User: The target is a PqqD family protein from Rhodospirillales, possibly just one domain of it, and the binder is an antibody Fv.

Target: MAAMDLDTVVAQCAGLVMADIGGNQKALMDVETGTYFVLNPLGADIWARLETPRRVADLCEELCTAYAVEREICRADTLAFLGRLQRDNLVRADHAQASQAA

Starting Fv: VH: DVQLVESGGGLVQPGGSRKLSCAASGFIFSNYQMHWVRQAPEMGLEWVAYIQKRNGTAYYGDTVKGRFTISRDNPKNTLFLQMTSLRSEDTAMYYCAREKYFEGGLDWVIAYWGQGTSVTVSS VL: NIMLTQSPSSLAVSAGERVTMSCKSTQSLYSLFQSKQLLAWYQQKPGQSPKLLIYWASTRDSGVPDRFTGSGSGTDFTLTINSVQPEDLAVYYCHQDYSGFTFGGGTKLEIK

Here is the predicted structure of the unmutated complex.
Amino acid sequence: MAAMDLDTVVAQCAGLVMADIGGNQKALMDVETGTYFVLNPLGADIWARLETPRRVADLCEELCTAYAVEREICRADTLAFLGRLQRDNLVRADHAQASQAA
Amino acid sequence: DVQLVESGGGLVQPGGSRKLSCAASGFIFSNYQMHWVRQAPEMGLEWVAYIQKRNGTAYYGDTVKGRFTISRDNPKNTLFLQMTSLRSEDTAMYYCAREKYFEGGLDWVIAYWGQGTSVTVSS
Amino acid sequence: NIMLTQSPSSLAVSAGERVTMSCKSTQSLYSLFQSKQLLAWYQQKPGQSPKLLIYWASTRDSGVPDRFTGSGSGTDFTLTINSVQPEDLAVYYCHQDYSGFTFGGGTKLEIK
């Protein structure tokens, strides 16, 4: 199991789509099973930013700027939330550039 | 009713191995992430491992990583903990646990616990 | 790693008294993404397995008596029992699921 840290590269898992479900809520839905997860606006934003692989550190800087959140708070919350997404197999994580060790 | 019944504990020598089982009933087992949590005498509770629902990935606490393996047999509604390279500090009551259900949620509140099975690691 | 420190480690009170106990975290347990305080309280009576009392800092689990109240935010959390009953003799543990899973060391409640 790769530990999630600021150097980890994270991306969306396949087979999931974002849908509006009313009331300012969005859902991540598994297209084969119909299983879903309700996200608040911040959670939906993180998900969208992971359409391509991202270093957690870079993601955090974007979020800090976009939401004017203290850097340390932003890093802690982002890491914790990405861990929750990983727990439910919504994102995949590789340690930053394990393949870069070439 | 959610029921979790652990078994397979007992006395084992340091360096030995033991496989714990947890029989689950009263819910659709494959739909839930499952945990092992242990409690040493006069010590607090320590989270040991969880396994994702269905055929998902396993995650481990730092003190057991590399020595313990959590697994599940969904057709048999059974959770397992394979323990190897046992040490005296692994002596504990081992609980099987299930998360509370939250529709559409990313919440993982542990809510249902078995009665536990005792493992004693002693020379 | 998030550590939880509970105090006091033990206390003894008479039935009917109000009891408070503390859980302090080394970092905030508030999740912006969940909009929740990711702190729970468990009760463990002698010879029994733990039982969930409170989750998300202040939400009582089903069937938990109203005398149990959870409060607090960020790093400081409190469990209050407004009128302690003899059956409340137990060890009480706090637990976080903000990042990983960590239990506090427990507060043992005895009834005189």
């Amino acid at each position: 199991m790769a530990a999630m840290d600021l150097d980890t590269v994270v991306a969306q898992c396949a087979g999931l789509v974002m849908a509006d479900i009313g009331g300012n809520q969005k859902a991540l839905m598994d297209v084969e099973t119909g299983t879903y997860f309700v996200l608040n606006p911040l959670g939906a934003d993180i998900w969208a930013r992971l359409e391509t692989p991202r270093r957690v550190a870079d993601l955090c800087e974007e979020l800090c700027t976009a939401y004017a959140v203290e850097r340390e708070i932003c890093r802690a919350d982002t890491l914790a939330f990405l861990g929750r997404l990983q727990r439910d197999n919504l994102v995949r994580a590789d340690h930053a550039q394990a393949s870069q060790a070439a | 009713d959610v029921q979790l019944v652990e078994s397979g504990g007992g006395l084992v020598q340091p360096g030995g191995s033991r496989k714990l089982s947890c029989a689950a009933s009263g819910f659709i087992f494959s739909n839930y992430q499952m945990h092992w949590v242990r409690q040493a005498p006069e010590m607090g509770l320590e989270w040991v491992a969880y396994i994702q629902k269905r055929n998902g990935t396993a995650y481990y606490g730092d003190t057991v990583k590399g020595r313990f393996t959590i697994s599940r047999d969904n057709p048999k509604n059974t959770l397992f903990l394979q323990m190897t390279s046992l040490r005296s500090e692994d002596t504990a009551m081992y609980y099987c646990a299930r998360e509370k259900y939250f529709e559409g949620g990313l919440d993982w509140v542990i809510a249902y616990w078995g009665q536990g099975t005792s493992v004693t690691v002693s020379s | 790693n998030i550590m939880l420190t509970q105090s006091p480690s033990s206390l003894a009170v008479s039935a009917g008294e109000r009891v408070t106990m503390s859980c302090k975290s080394t970092q905030s347990l508030y999740s912006l993404f969940q909009s929740k305080q990711l702190l729970a309280w468990y009760q463990q009576k002698p010879g029994q397995s733990p039982k969930l009392l409170i989750y998300w800092a202040s939400t009582r689990d089903s069937g938990v008596p109203d005398r149990f109240t959870g409060s607090g935010s960020g790093t400081d959390f409190t469990l209050t029992i407004n009128s302690v009953q003899p059956e409340d003799l137990a060890v009480y543990y706090c637990h976080q699921d903000y990042s990983g899973f960590t239990f506090g060391g427990g507060t043992k409640l005895e009834i005189k």

Where does the antibody sit?

Reply: It covers the helical stretch from D77 to D88, the strand from Y36 to L39, and the residues around N40. Numbering is sequential along each chain, not an antibody scheme. H: and L: mark the heavy and light chains, and unprefixed residues are the target's. Every structure and outcome here is computed, and none is measured. Each candidate is compared with the template, the best design so far.

User: Does H:Y59->H/L:Y30->M improve binding?

Reply: No, predicted binding worsens. In CDR-H2, H:Y59 rests against M1 and Q86, whereas histidine only grazes M1. L:30 in CDR-L1 hardly reaches D77 either way. The lost packing may matter, though the swaps are not separated.

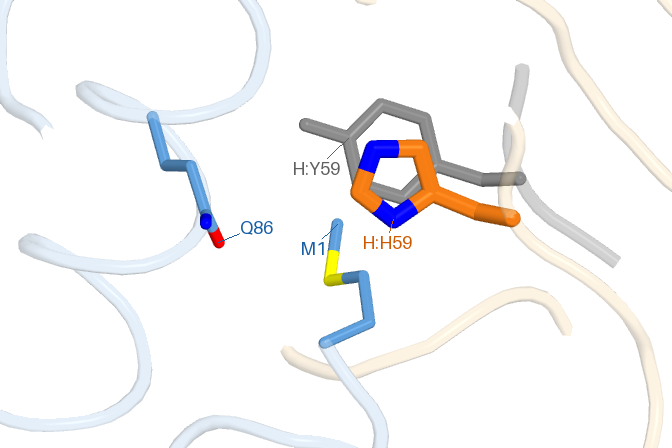
H:Y59->H near M1 and Q86, with the old side chain gray, the new one orange and target residues blue. Only one of the repeated predictions is pictured each time, with dashes for its possible hydrogen bonds; only those that persist from model to model count as bonds in the text.

User: Say we engineer in H:Q52->Y/L:Y98->E. Gain, loss or no real change?

Reply: A predicted loss. H:Q52 hydrogen-bonds to the backbone of Q86 and R87; tyrosine bonds to D88's backbone instead. In CDR-L3, L:Y98 bonds to D77 and packs against it and A80. Glutamate gives that up and sets a negative charge beside D77, a plausible cost.

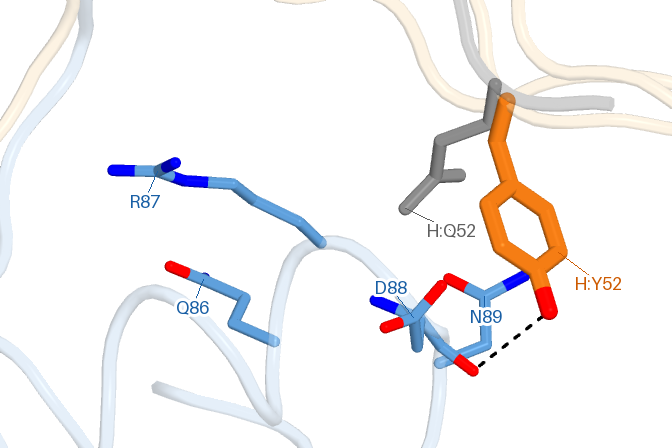
H:Q52->Y beside Q86, R87, D88 and N89.

User: Does H:W108->D/L:F33->Y disrupt association?

Reply: No, it is predicted to promote association, and this becomes the template. H:W108 in CDR-H3 lies against R84 and R87; aspartate forms a salt bridge with R87, while H:E99 loses its own. L:Y33 keeps phenylalanine's seat among L42, G43, I46, D77, T78 and F81, and adds a hydrogen bond to T78. Either swap could be responsible.

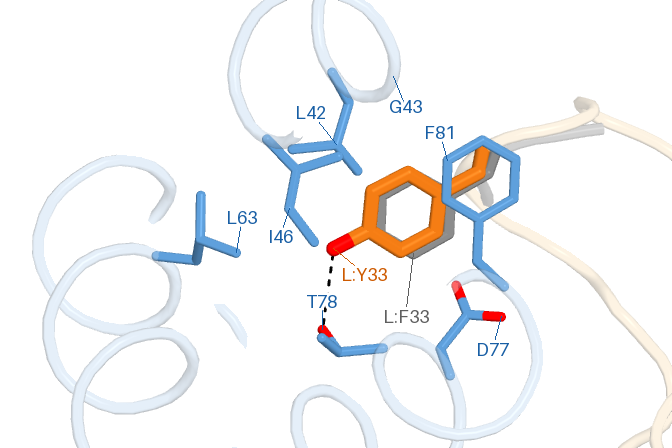
L:F33->Y among L42, I46, T78 and F81.

User: Does the H:Y59->L/H:L106->Y variant retain less affinity than the template?

Reply: Yes, less is predicted. H:L59 keeps R87 but loses M1. H:L106 nestles against F37, F81, L85 and D88; tyrosine leaves the last two for L39 and a bond to V38's backbone. It may suit that largely hydrophobic patch less well, but the effects are entangled.

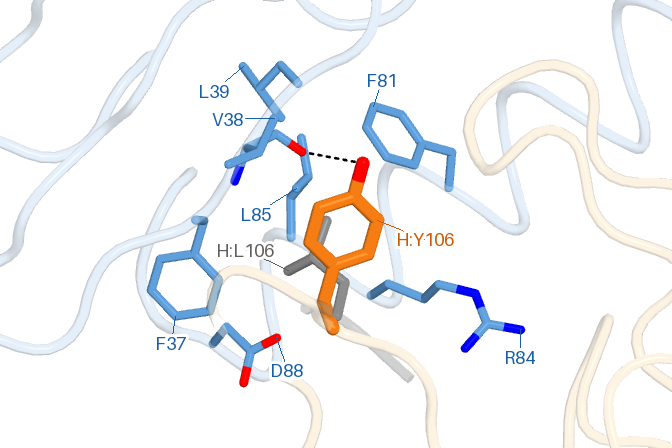
H:L106->Y near F37, V38, L39, F81 and L85.

User: Does H:L106->S improve binding?

Reply: No, modelled binding is much worse. Serine hydrogen-bonds to D88 and its backbone bonds to R84, but it no longer packs against F81 or L85. Polar contacts apparently cannot replace leucine's hydrophobic bulk.

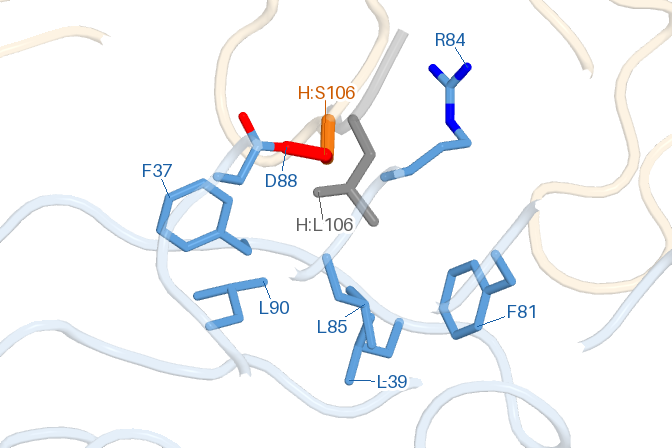
H:L106->S near F37, F81, L85 and D88.

User: Say we introduce H:T57->N/L:L38->P. Gain, loss or neither?

Reply: No real change is predicted, so the template stays. Asparagine loses threonine's contact with M1, and L:38 only brushes R84 before and after. Both positions seem peripheral.

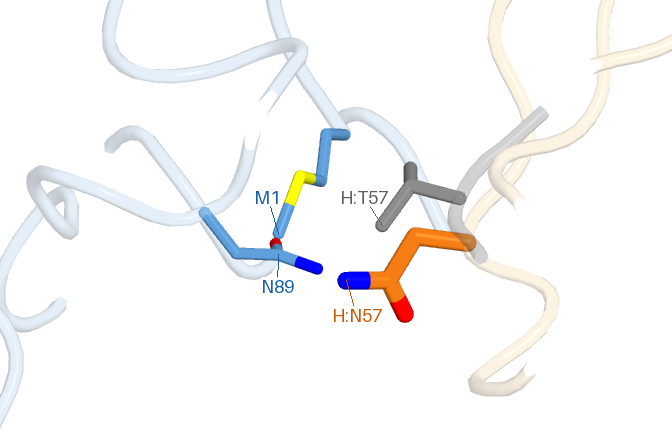
H:T57->N near M1 and N89.

User: Does L:Q34->W disrupt association?

Reply: Yes, severely, in the prediction. Glutamine hydrogen-bonds to R84 and packs against it; tryptophan contacts F81 instead, and H:L106 loses F81 and L85. The large ring probably crowds its neighbours as well as removing a polar partner for R84.

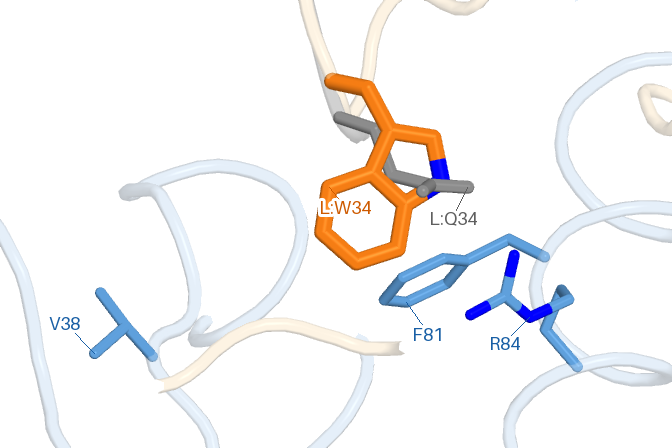
L:Q34->W near V38, F81 and R84.

User: Does L:Y33->T retain less affinity?

Reply: No, predicted affinity is about the same, and the template keeps tyrosine. Threonine loses I46, D77 and T78 but holds L42, G43, F81 and the backbone bond to N40. Those may suffice, which casts doubt on the importance of the T78 bond.

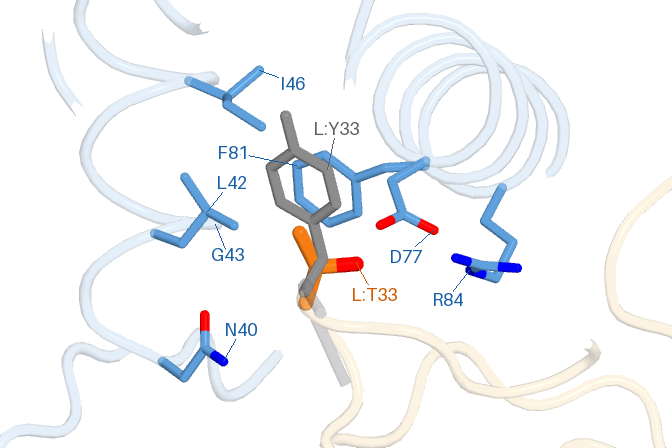
L:Y33->T near N40, L42, G43, I46 and F81.

User: Does H:Q33->H/L:Q34->W improve binding?

Reply: No, predicted binding falls sharply. In CDR-H1, histidine bonds to D88, which glutamine scarcely reaches in this template. L:W34 now packs against R84 but still lacks the hydrogen bond. Since it causes a large loss alone, it is the likely culprit.

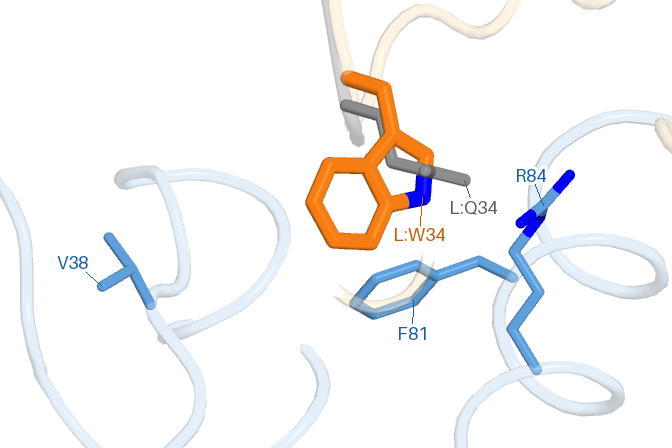
L:Q34->W beside V38, F81 and R84.

User: Suppose we make H:Q52->E. Gain, loss or no real change?

Reply: A loss, as modelled. Glutamate still lies against R87 but drops the bonds to N89 and the backbone of Q86 and R87. Unlike an amide, it cannot donate to backbone carbonyls, and nearby D88 may repel it.

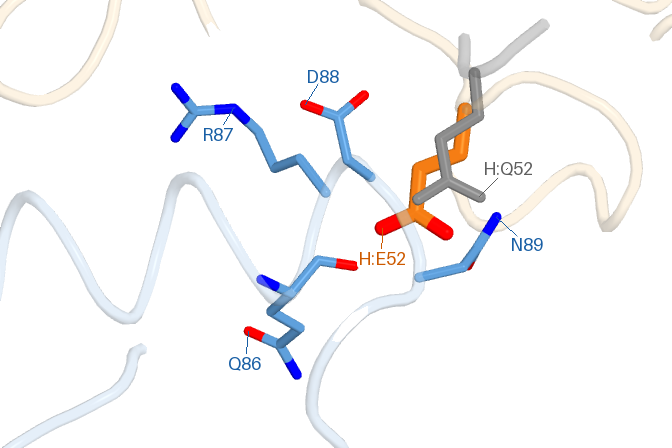
H:Q52->E beside Q86, R87, D88 and N89.

User: Does H:Y50->V disrupt association?

Reply: No, predicted association is essentially unaffected. Tyrosine packs against R87, while valine makes no lasting contact. That packing seems dispensable in this template, which remains unchanged.

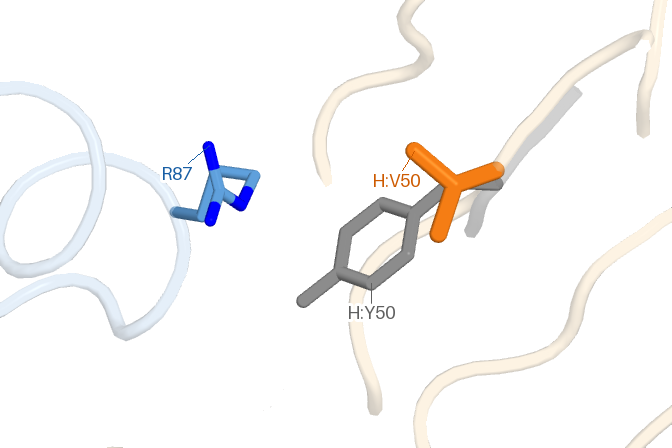
H:Y50->V near R87.

User: Does H:Q52->N retain less affinity?

Reply: No, it is predicted to hold more, and it becomes the template. The shorter amide keeps only the bond to R87's backbone. However, H:Y50 now bonds to that backbone and to D88, and H:R54 to A14's backbone. The benefit probably comes from letting CDR-H2 settle differently.

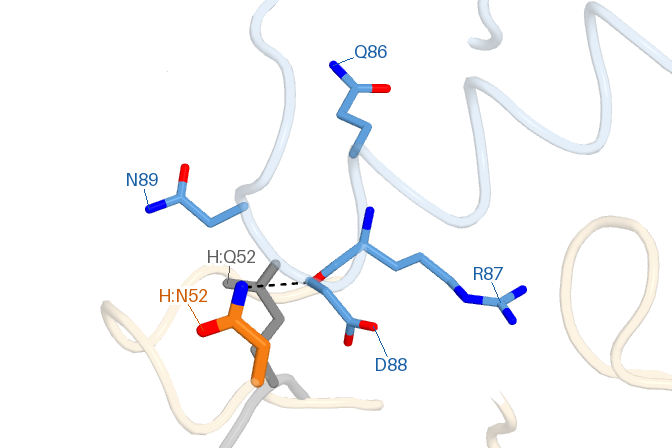
H:Q52->N beside Q86, R87, D88 and N89.

User: Does L:Y30->R/L:L32->H improve binding?

Reply: No, it is computed as roughly neutral and is not kept. Arginine, like tyrosine, only skims D77. Histidine trades leucine's packing on D77 for a hydrogen bond, while the backbone bonds to N40 and D77 persist, perhaps explaining the tolerance.

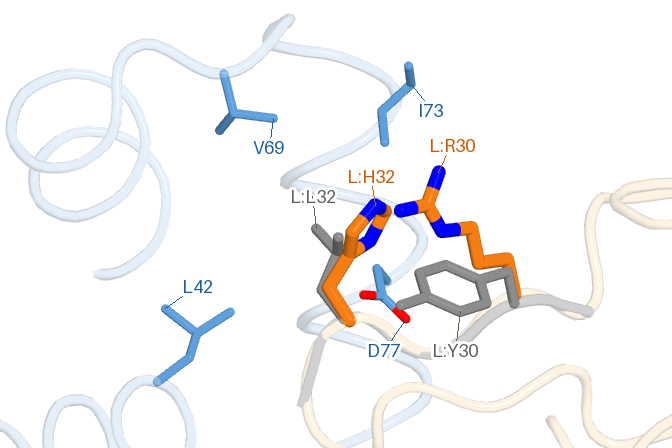
L:L32->H and L:Y30->R near L42, V69, I73 and D77.

User: Say we put in H:E103->Q. Gain, loss or neither?

Reply: Neither, by prediction, so glutamate stays. Both side chains pack against Y36 and hydrogen-bond to it, suggesting that this contact needs no charge.

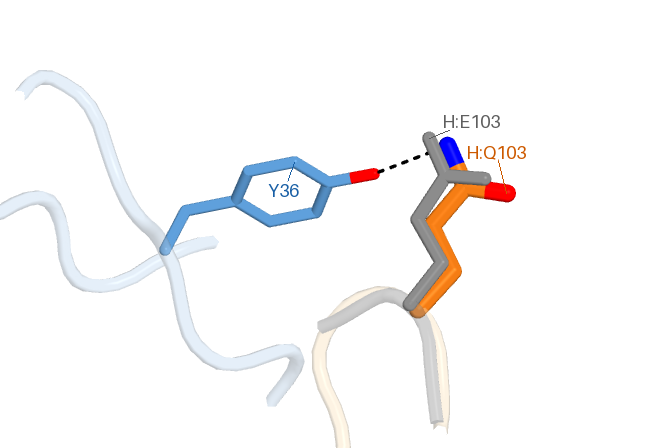
H:E103->Q beside Y36.

User: Does H:Y59->R/L:Y30->I disrupt association?

Reply: Yes, the predicted disruption is large. Arginine gives up tyrosine's packing on M1 and R87 and merely grazes G83 and Q86. The new bonds from H:Y50 and H:R54 also vanish. L:30 stays marginal, so a positive charge near R87 is the likelier cause, though it is not isolated.

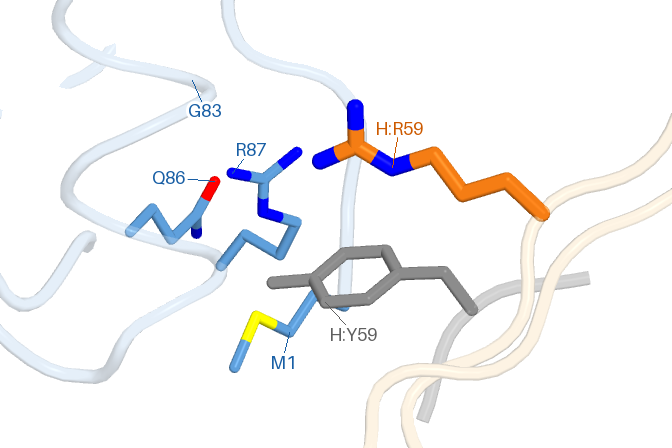
H:Y59->R near M1, G83, Q86 and R87.

User: Does H:G104->Y retain less affinity?

Reply: Yes, modelled affinity is lower. Glycine pairs backbone to backbone with V38. Tyrosine packs against Q25 and V38 but loses that bond, and H:E103 leaves Y36. Its bulk probably pushes CDR-H3 off the strand.

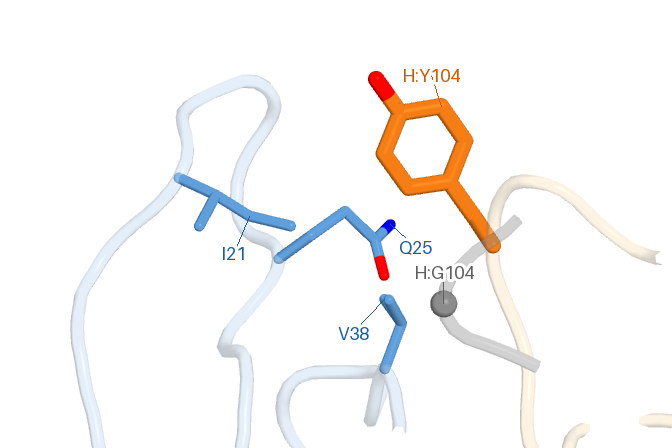
H:G104->Y near I21, Q25 and V38, with the old binder laid onto the new pose.

User: Which design is best overall?

Reply: The one carrying H:Q52->N/H:W108->D/L:F33->Y. It is predicted to bind far better than the start, with a confidently modelled interface.

Final Fv: VH: DVQLVESGGGLVQPGGSRKLSCAASGFIFSNYQMHWVRQAPEMGLEWVAYINKRNGTAYYGDTVKGRFTISRDNPKNTLFLQMTSLRSEDTAMYYCAREKYFEGGLDDVIAYWGQGTSVTVSS VL: NIMLTQSPSSLAVSAGERVTMSCKSTQSLYSLYQSKQLLAWYQQKPGQSPKLLIYWASTRDSGVPDRFTGSGSGTDFTLTINSVQPEDLAVYYCHQDYSGFTFGGGTKLEIK

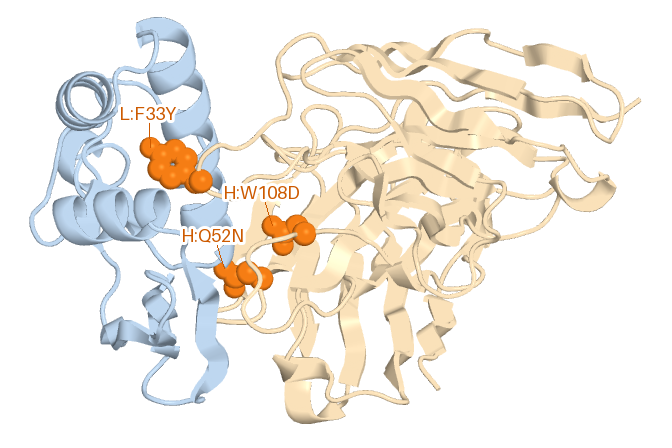
The final complex, with the target pale blue, the binder pale orange and side chains that differ from the start as orange spheres.

User: What does this target want from a binder?

Reply: The predictions favor leucine at H:106 against F37, F81 and L85, glutamine at L:34 for R84, and glycine at H:104 for backbone pairing with V38. At H:52 they favor a short, neutral amide bonding to R87's backbone.

H:D108 facing R87 and L:Y33 near T78 are favored as a pair, although L:33 also accepts threonine. Tyrosines at H:59 and L:98 look worth keeping, but are only replaced alongside other swaps. H:57, H:103, L:32 and L:38 appear tolerant, as does H:50 before H:Q52->N.

The predictions argue against bulky rings at L:34 and H:104, a small polar residue at H:106 and an acid at H:52. More tentatively, they disfavor an acid at L:98 beside D77 and arginine at H:59 near R87.